Tuning a nanobody against a DUF427 domain protein

Target, a DUF427 domain-containing protein from Alphaproteobacteria: MPMSILKIYPAQGTWVVRAGGSVIGESTRALELVQRDWPFVIYFPREDIAGAVLDPSPRKLECDDRGTGEFFHVSSPEGLIENAAYSITAPHDGAEQLKDYLAFDAGKVTVERV

Starting binder, a 124-residue nanobody: QVQLVESGGGLVQPGGSLRLSCAASGFIFKNSNMNWVRQPPGKGLEWVSGISGKNGRTVYADSVEGRFTIIRDNDKKMVYLQMTSLKTEDTAVYYCAKDPFGFRTRGPDGYEHEGQGTQVTVSS

The predicted pose of the binder on its target:
Amino acid sequence: MPMSILKIYPAQGTWVVRAGGSVIGESTRALELVQRDWPFVIYFPREDIAGAVLDPSPRKLECDDRGTGEFFHVSSPEGLIENAAYSITAPHDGAEQLKDYLAFDAGKVTVERV
Amino acid sequence: QVQLVESGGGLVQPGGSLRLSCAASGFIFKNSNMNWVRQPPGKGLEWVSGISGKNGRTVYADSVEGRFTIIRDNDKKMVYLQMTSLKTEDTAVYYCAKDPFGFRTRGPDGYEHEGQGTQVTVSS
Repeated sequence: MPMSILKIYPAQGTWVVRAGGSVIGESTRALELVQRDWPFVIYFPREDIAGAVLDPSPRKLECDDRGTGEFFHVSSPEGLIENAAYSITAPHDGAEQLKDYLAFDAGKVTVERV
Repeated sequence: QVQLVESGGGLVQPGGSLRLSCAASGFIFKNSNMNWVRQPPGKGLEWVSGISGKNGRTVYADSVEGRFTIIRDNDKKMVYLQMTSLKTEDTAVYYCAKDPFGFRTRGPDGYEHEGQGTQVTVSS
């Protein structure tokens, strides 16, 4: 299957991720994956996310256009949010910039520019 | 937690039609990309169709384009797959899947909370 060409840019401004209303990460160095017909994805540097709220998940990421990696559960004041984040540990060509960044599921947590 | 419940499968003759339904709960449905994937007998998981949470854009695997239509209803939190001109090679268990990133993966572990699926059998 042919690999998509990924459009990855510095995400302008300051981005935050909230779990259950609590800010768990904030970055001025995030990356934005832009997709023509799909929601954009914000990738946060690992160090800009509170590591204590990330719990490794046994679920593996096997993404055709970005590579492989791992999922994380996110702890919030309201409980554990399963598989709400992922990291690409073995990126495909064209996705090397995303290696070890964290992305979050916008259906489960809030990702927003402030 | 994410819950996805598929229904509407059955036995149909080649050339026939079926409409699959997927009831979703436990996540922000209107912002999520939704997909149909299928598992033919003795084969791995195969992506069929997707619909964007951004703008409602639909995409299809080459093998089903022109015959299948994916539809979402954000008010009812439903995804449908309207299948026409069914072929014997469409025989599979069909699963509804949530993916906010537009992933296509090579295994069932890549799609979150696929339900038990719904069997579609296309046979004379």

The target site includes a loop carrying Asp37, Trp38 and Pro39, nonpolar strand residues such as Leu61, Phe71 and Tyr86, an acidic stretch from Glu62 to Asp65, and a loop from Asp105 to Lys108. Numbering is sequential along each chain and follows no antibody scheme. All structures and binding outcomes here are computed rather than measured. Each trial mutates the binder, starting from the best design so far, called the parent.

Trial 1. Binder Asn55, in CDR2, grazes target Asp37, while Glu112, in CDR3, forms salt bridges with target Arg59 and Lys108. Does the variant with p.Asn55Arg and p.Glu112Arg hold the target more tightly?

Result: Seemingly not; its predicted grip loosens, and it cannot be placed reliably. Reversing the charge beside two basic target residues is a plausible cause, though neither mutation is tested alone.

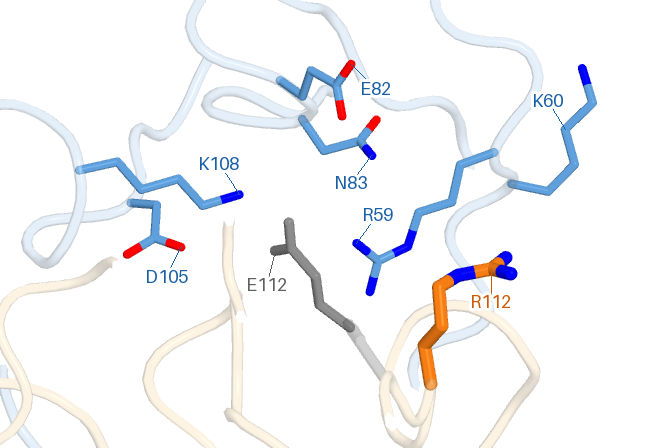
The p.Glu112Arg site overlaid on the parent's pose, with the old side chain gray, the new one orange, and target residues including Arg59 and Lys108 blue. Only one of the repeated predictions is pictured each time, with dashes for its possible hydrogen bonds; the discussion ignores those that don't recur across predictions.

Trial 2. Binder Phe101, in CDR3, lies against target Tyr86, Ala103, Phe104 and Asp105, and its backbone hydrogen-bonds to target Arg66. Does p.Phe101Arg make the nanobody a weaker binder?

Result: Yes, weaker by prediction, with no well-defined bound arrangement. This largely nonpolar patch probably offers too little to repay burying a charge.

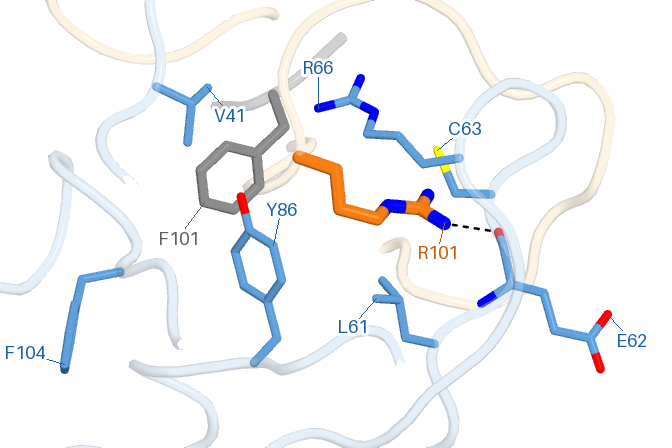
The p.Phe101Arg site with target Leu61, Arg66, Tyr86 and Phe104.

Trial 3. Binder Ile51, at the start of CDR2, only brushes target Trp38. Does p.Ile51Val hurt or help binding?

Result: Neither, in the model, so the parent stays. Valine is just as marginal a contact, which may be why losing a methyl group matters little. A new hydrogen bond from the backbone of binder Tyr111 to target Arg59 brings no evident benefit.

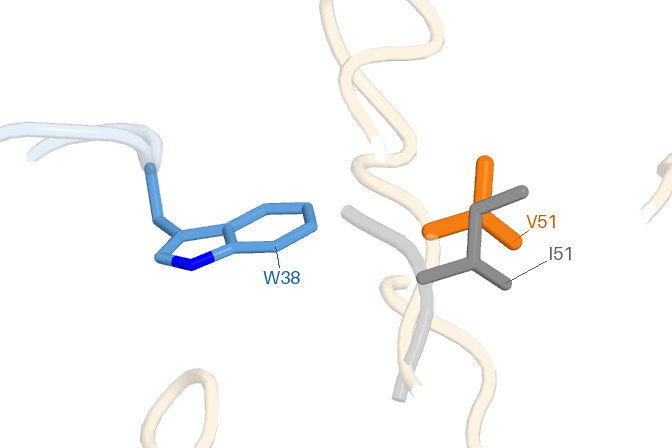
The p.Ile51Val site beside target Trp38.

Trial 4. Binder Thr105, in CDR3, rests against target Glu62. What is the net effect of p.Thr105Tyr on binding?

Result: Essentially none is predicted, and the mutation is dropped. Tyrosine leaves Glu62 and skims target Asp64, while the backbone of binder Phe101 gains a hydrogen bond to target Gln35. The ring apparently finds little surface to cover.

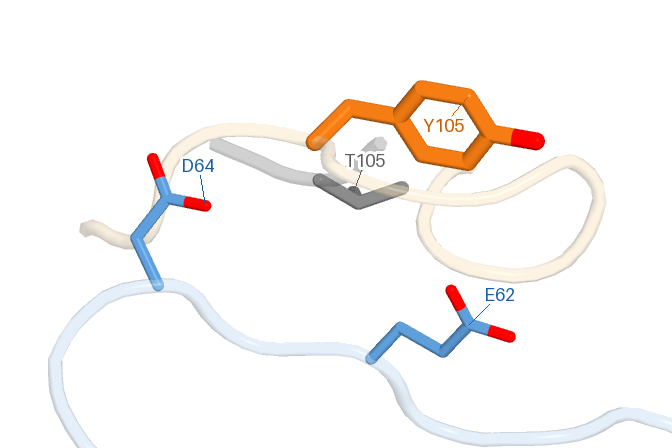
The p.Thr105Tyr site with target Glu62 and Asp64.

Trial 5. Binder Arg104, in CDR3, makes only glancing contact with target Glu62, Cys63 and Asp64. Does the p.Arg104Ser variant hold on more tightly?

Result: Seemingly not; its computed grip loosens and its position becomes uncertain. Such light contacts hardly explain the loss, but arginine may be attracted to this acidic stretch from a distance, which serine cannot match.

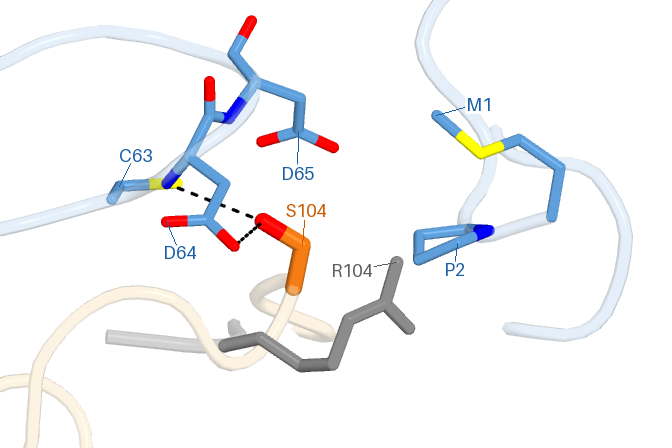
The p.Arg104Ser site with target Cys63, Asp64 and Asp65.

Trial 6. In the binder's CDR1, Phe27 just reaches target Gly107, and Asn33 sits against target Trp38. Do p.Phe27Leu and p.Asn33Lys make a weaker binder?

Result: Yes, predicted binding is weaker, and no dependable complex emerges. A long, charged lysine may fit poorly against Trp38, or Phe27 may support the loop's shape; the pair cannot be separated here.

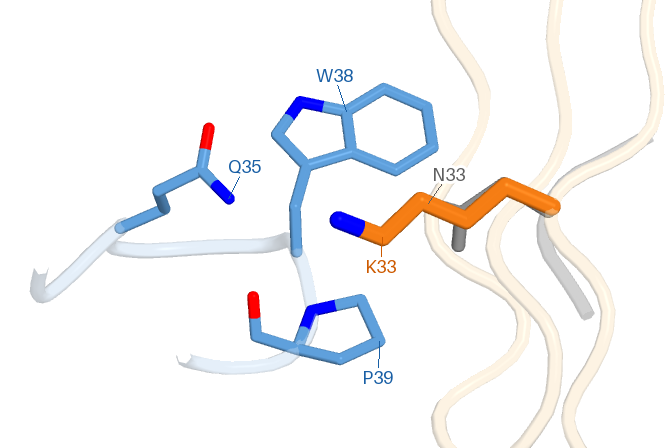
The p.Asn33Lys site overlaid on the parent's pose, with target Gln35, Trp38 and Pro39.

Trial 7. Binder Val59, just past CDR2, has no steady target contact. In CDR3, Gly102 brushes target Arg66, and Phe103 nestles against target Leu61, Cys63, Arg66 and Tyr86. Do p.Val59Leu, p.Gly102Leu and p.Phe103Trp together hurt or help?

Result: Neither, by prediction, and none is kept. All three new side chains gather on target Trp38, and position 103 leaves its former partners. Binder Asn31 gains contact with target Ala106, while binder Ser52 loses its hydrogen bond to target Asp37. Gains and losses may roughly cancel.

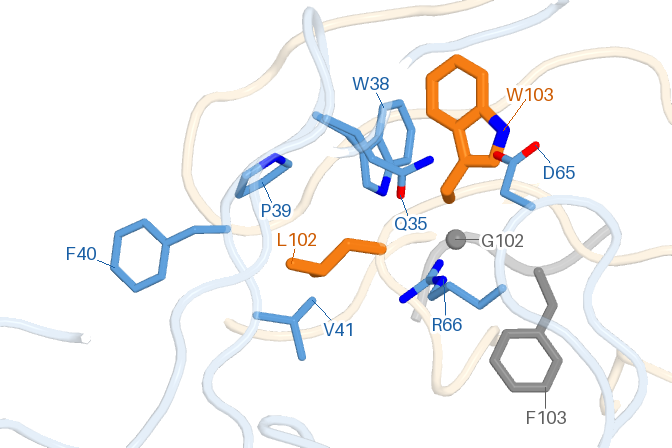
The p.Phe103Trp and p.Gly102Leu sites, with the parent overlaid on the new pose, near target Gln35, Trp38 and Arg66.

Trial 8. Binder Ile28, in CDR1, lies against target Gly107, their backbones joined by a hydrogen bond. Binder Glu112 pairs with target Arg59 and Lys108. What is the net effect of p.Ile28His with p.Glu112His?

Result: A net loss in modelled binding, without a trustworthy structure. One histidine replaces a nonpolar contact and the other removes a negative charge, so either could be responsible.

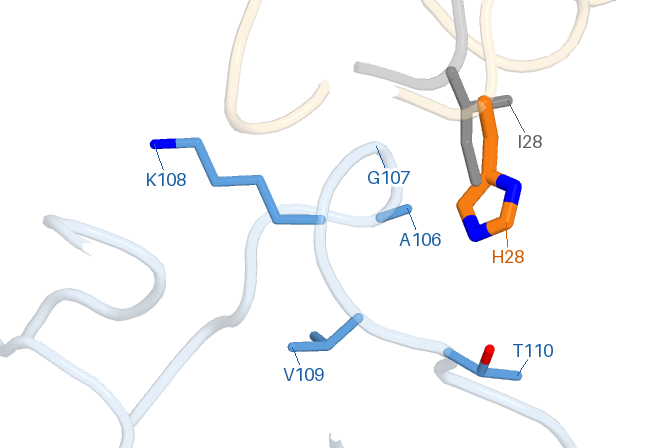
The p.Ile28His site with target Ala106, Gly107 and Lys108.

Trial 9. Binder Asn33 and Ser52 both touch target Trp38, and Ser52, in CDR2, also hydrogen-bonds to the backbone of target Asp37. Does the variant with p.Asn33Ser and p.Ser52Tyr hold on more tightly?

Result: Seemingly not; its predicted hold weakens and its placement is unclear. Tyrosine may crowd a space suited to serine, or shortening residue 33 may cost contact with the tryptophan.

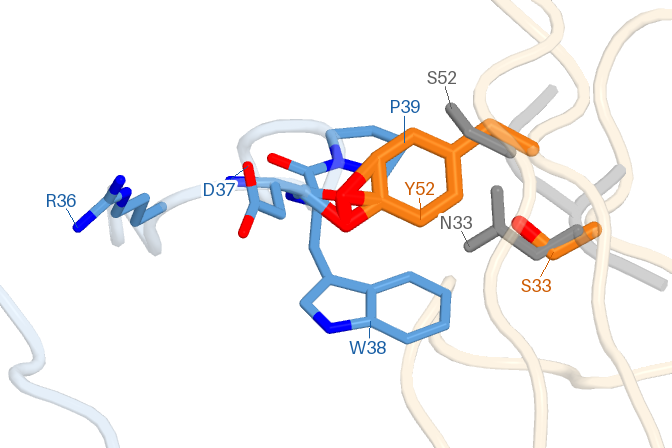
The p.Ser52Tyr and p.Asn33Ser sites with target Arg36 through Pro39.

Trial 10. Binder Arg57, in CDR2, forms a salt bridge with target Asp37 but lies near the positive target Arg36. In CDR3, Pro108 has no steady contact, and the Gly110 backbone hydrogen-bonds to target Arg59. Do p.Arg57Phe, p.Pro108Leu and p.Gly110Asn make a weaker binder?

Result: No, a stronger one by prediction, and it becomes the parent. Phe57 rests on target Asp37, Leu108 still lacks a steady partner, and Asn110 keeps the Arg59 bond while adding one to the backbone of target Glu62. Binder Asn31 engages target Ala106, though binder Ser52 loses its hydrogen bond and Lys54 some packing. Relief of charge repulsion and the new hydrogen bonds may contribute, but no single mutation can be credited.

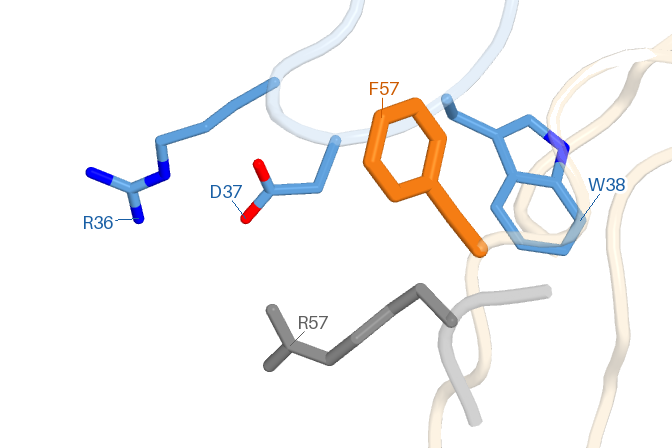
The p.Arg57Phe site with target Arg36, Asp37 and Trp38.

Trial 11. In this parent, binder Phe101 contacts target Phe71, Ala84, Ala85, Tyr86, Phe104 and Asp105. Does p.Phe101Met hurt or help?

Result: It helps predicted binding greatly and is carried forward. Met101 settles against target Leu61, Phe71 and Tyr86, and its backbone hydrogen-bonds to Tyr86. Binder Asn55 and Phe57 reach target Pro39 and Trp38 respectively, and binder Phe103 trades target Leu61 for Leu33. Methionine is nonpolar, unlike arginine, and more flexible than phenylalanine, so it probably suits the patch while letting neighboring loops seat better.

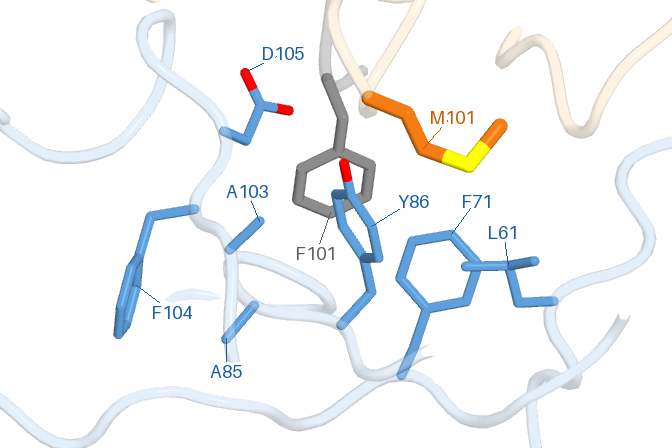
The p.Phe101Met site with target Leu61, Phe71, Tyr86 and Phe104.

Trial 12. Binder Ile28 still lies against target Gly107, with a hydrogen bond between their backbones. What is the net effect of p.Ile28Thr?

Result: A large net loss in computed binding. Thr28 keeps both contacts and even adds a hydrogen bond to the same glycine's backbone. Farther off, binder Asn55, Phe103 and Arg104 lose contacts with target Pro39, Leu33 and Arg36 respectively. The local contacts do not explain the drop; perhaps the new bond fails to repay lost nonpolar surface and the cost of pulling a hydroxyl from water.

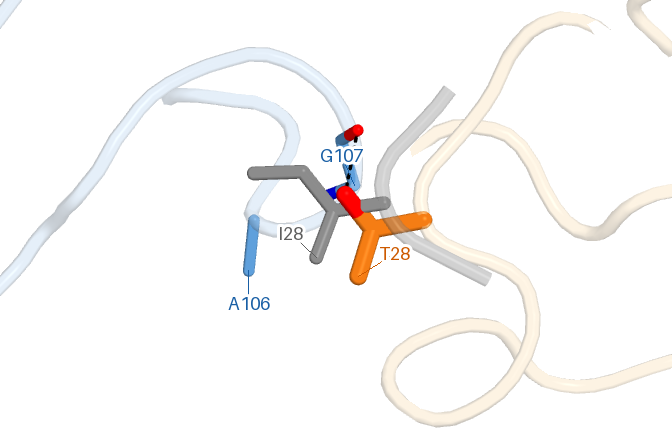
The p.Ile28Thr site with target Ala106 and Gly107.

Trial 13. Binder Phe57 covers target Asp37 and Trp38. Does the p.Phe57Ser variant hold on more tightly?

Result: Seemingly not; its predicted grip loosens sharply. Serine touches Asp37 but no longer reaches Trp38, and binder Phe103 loses its backbone bond to target Trp38 and its contact with target Tyr86. Despite some new contacts elsewhere, this single change suggests that the ring both covers the tryptophan and helps position CDR3.

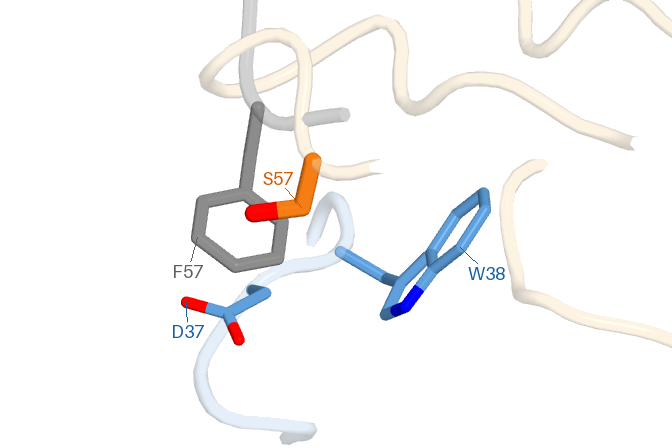
The p.Phe57Ser site with target Asp37 and Trp38.

Trial 14. Binder Asp109, in CDR3, touches target Cys63 and hydrogen-bonds to the backbone of target Asp64, close to the negative charges of Asp64 and Asp65. Binder Glu112 pairs with target Arg59 and Lys108. Do p.Asp109Leu and p.Glu112Gln make a weaker binder?

Result: Yes, weaker in the model. Leu109 touches target Glu62 instead, and Gln112 leans on target Arg59 with both salt bridges gone. Their loss may outweigh any relief of repulsion at 109, although leucine could share the blame.

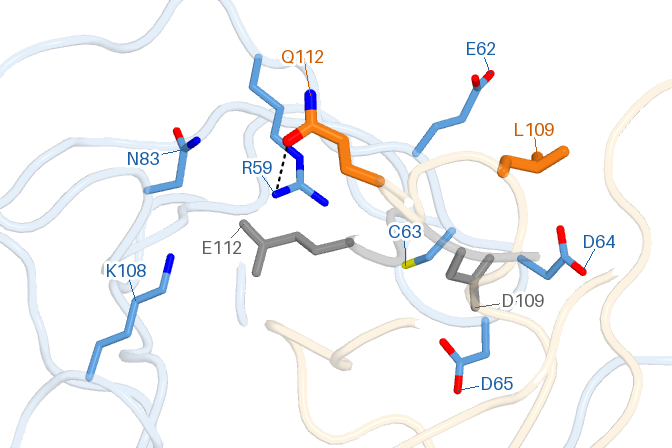
The p.Asp109Leu and p.Glu112Gln sites with target Arg59, Glu62, Asp64 and Lys108.

Trial 15. Binder Phe57 lies on target Asp37 and Trp38, while binder Asp109 contacts target Cys63 and Asp64 in the acidic stretch. Do p.Phe57Tyr and p.Asp109Tyr hurt or help?

Result: They help, by prediction, and both join the parent. Tyr57 spans target Asp37, Trp38 and Pro39, taking over the proline contact from binder Asn55. Tyr109 keeps target Cys63 while shedding both the hydrogen bond and the like charge, and the backbone of binder Gly102 gains a bond to target Trp38. Wider aromatic coverage, reduced repulsion or both may account for the gain.

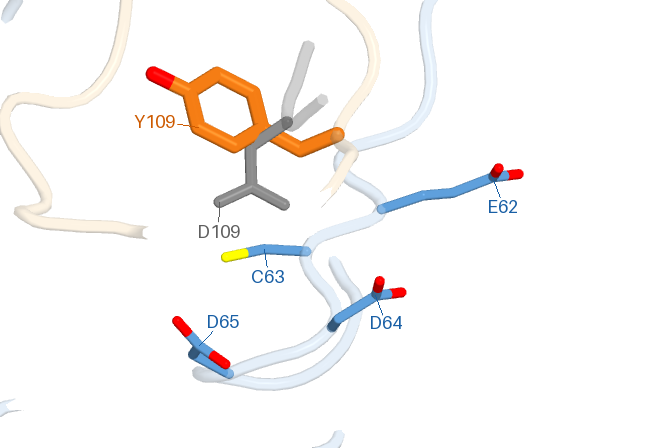
The p.Asp109Tyr site with target Glu62 through Asp65.

Trial 16. Binder Tyr57 spans target Asp37 to Pro39. Binder Phe103 contacts target Leu33, Cys63, Arg66 and Tyr86, with a backbone bond to Trp38, and binder Asn110 hydrogen-bonds to target Arg59 and Glu62. What is the net effect of p.Tyr57Leu, p.Phe103Gln and p.Asn110Asp?

Result: A large net loss in predicted binding, so the parent stands. Of their target partners, Leu57 keeps only Trp38, Gln103 only Cys63 and Trp38, and Asp110 only Arg59. Binder Met101 also trades target Phe71 for Cys63. Removing two rings and placing an acid near target Glu62 could each contribute.

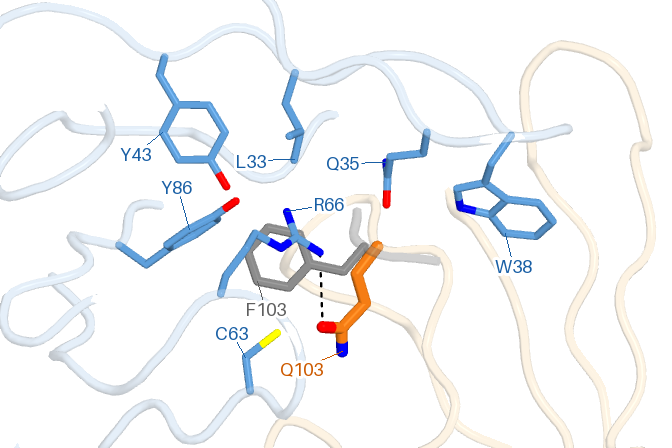
The p.Phe103Gln site with target Leu33, Trp38, Cys63, Arg66 and Tyr86.

The best design comes from trial 15 and is predicted to bind far better than the start, with a confidently modelled interface. It carries p.Arg57Tyr, p.Phe101Met, p.Pro108Leu, p.Asp109Tyr and p.Gly110Asn.

Its sequence: QVQLVESGGGLVQPGGSLRLSCAASGFIFKNSNMNWVRQPPGKGLEWVSGISGKNGYTVYADSVEGRFTIIRDNDKKMVYLQMTSLKTEDTAVYYCAKDPMGFRTRGLYNYEHEGQGTQVTVSS

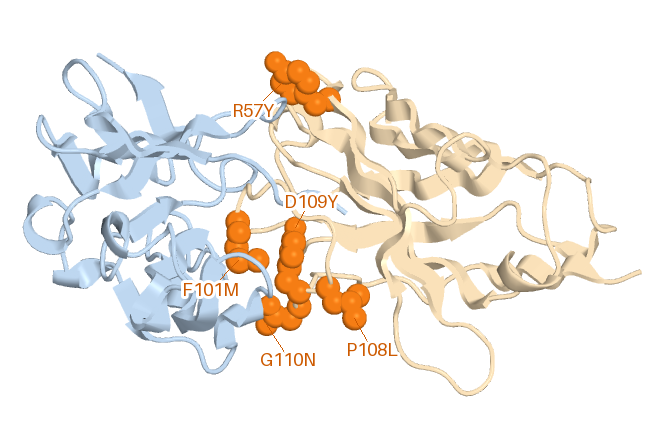
The whole final complex, with the target pale blue, the binder pale orange, and side chains that differ from the start as orange spheres.

The predictions favor a nonpolar center in the binder's CDR3: methionine at 101 against target Leu61, Phe71 and Tyr86, and phenylalanine at 103 against target Leu33, Cys63 and Tyr86. They also favor an aromatic ring at binder position 57 over the target's Trp38 loop, isoleucine at 28 against target Gly107, and arginine at 104. Single mutations support the choices at 28, 57, 101 and 104. With less certainty, combined mutations support Phe103, an uncharged Tyr109 and hydrogen-bonding Asn110 along the target's acidic stretch, Glu112 facing target Arg59 and Lys108, and the compact Asn33 and Ser52 beside target Trp38.

On the binder, the predictions argue against arginine at 101, small polar residues at 28, 57 or 104, and probably any loss of negative charge at 112. The changes tried at 51 and 105 offer nothing, and an added hydrogen bond alone is no assurance of better predicted binding.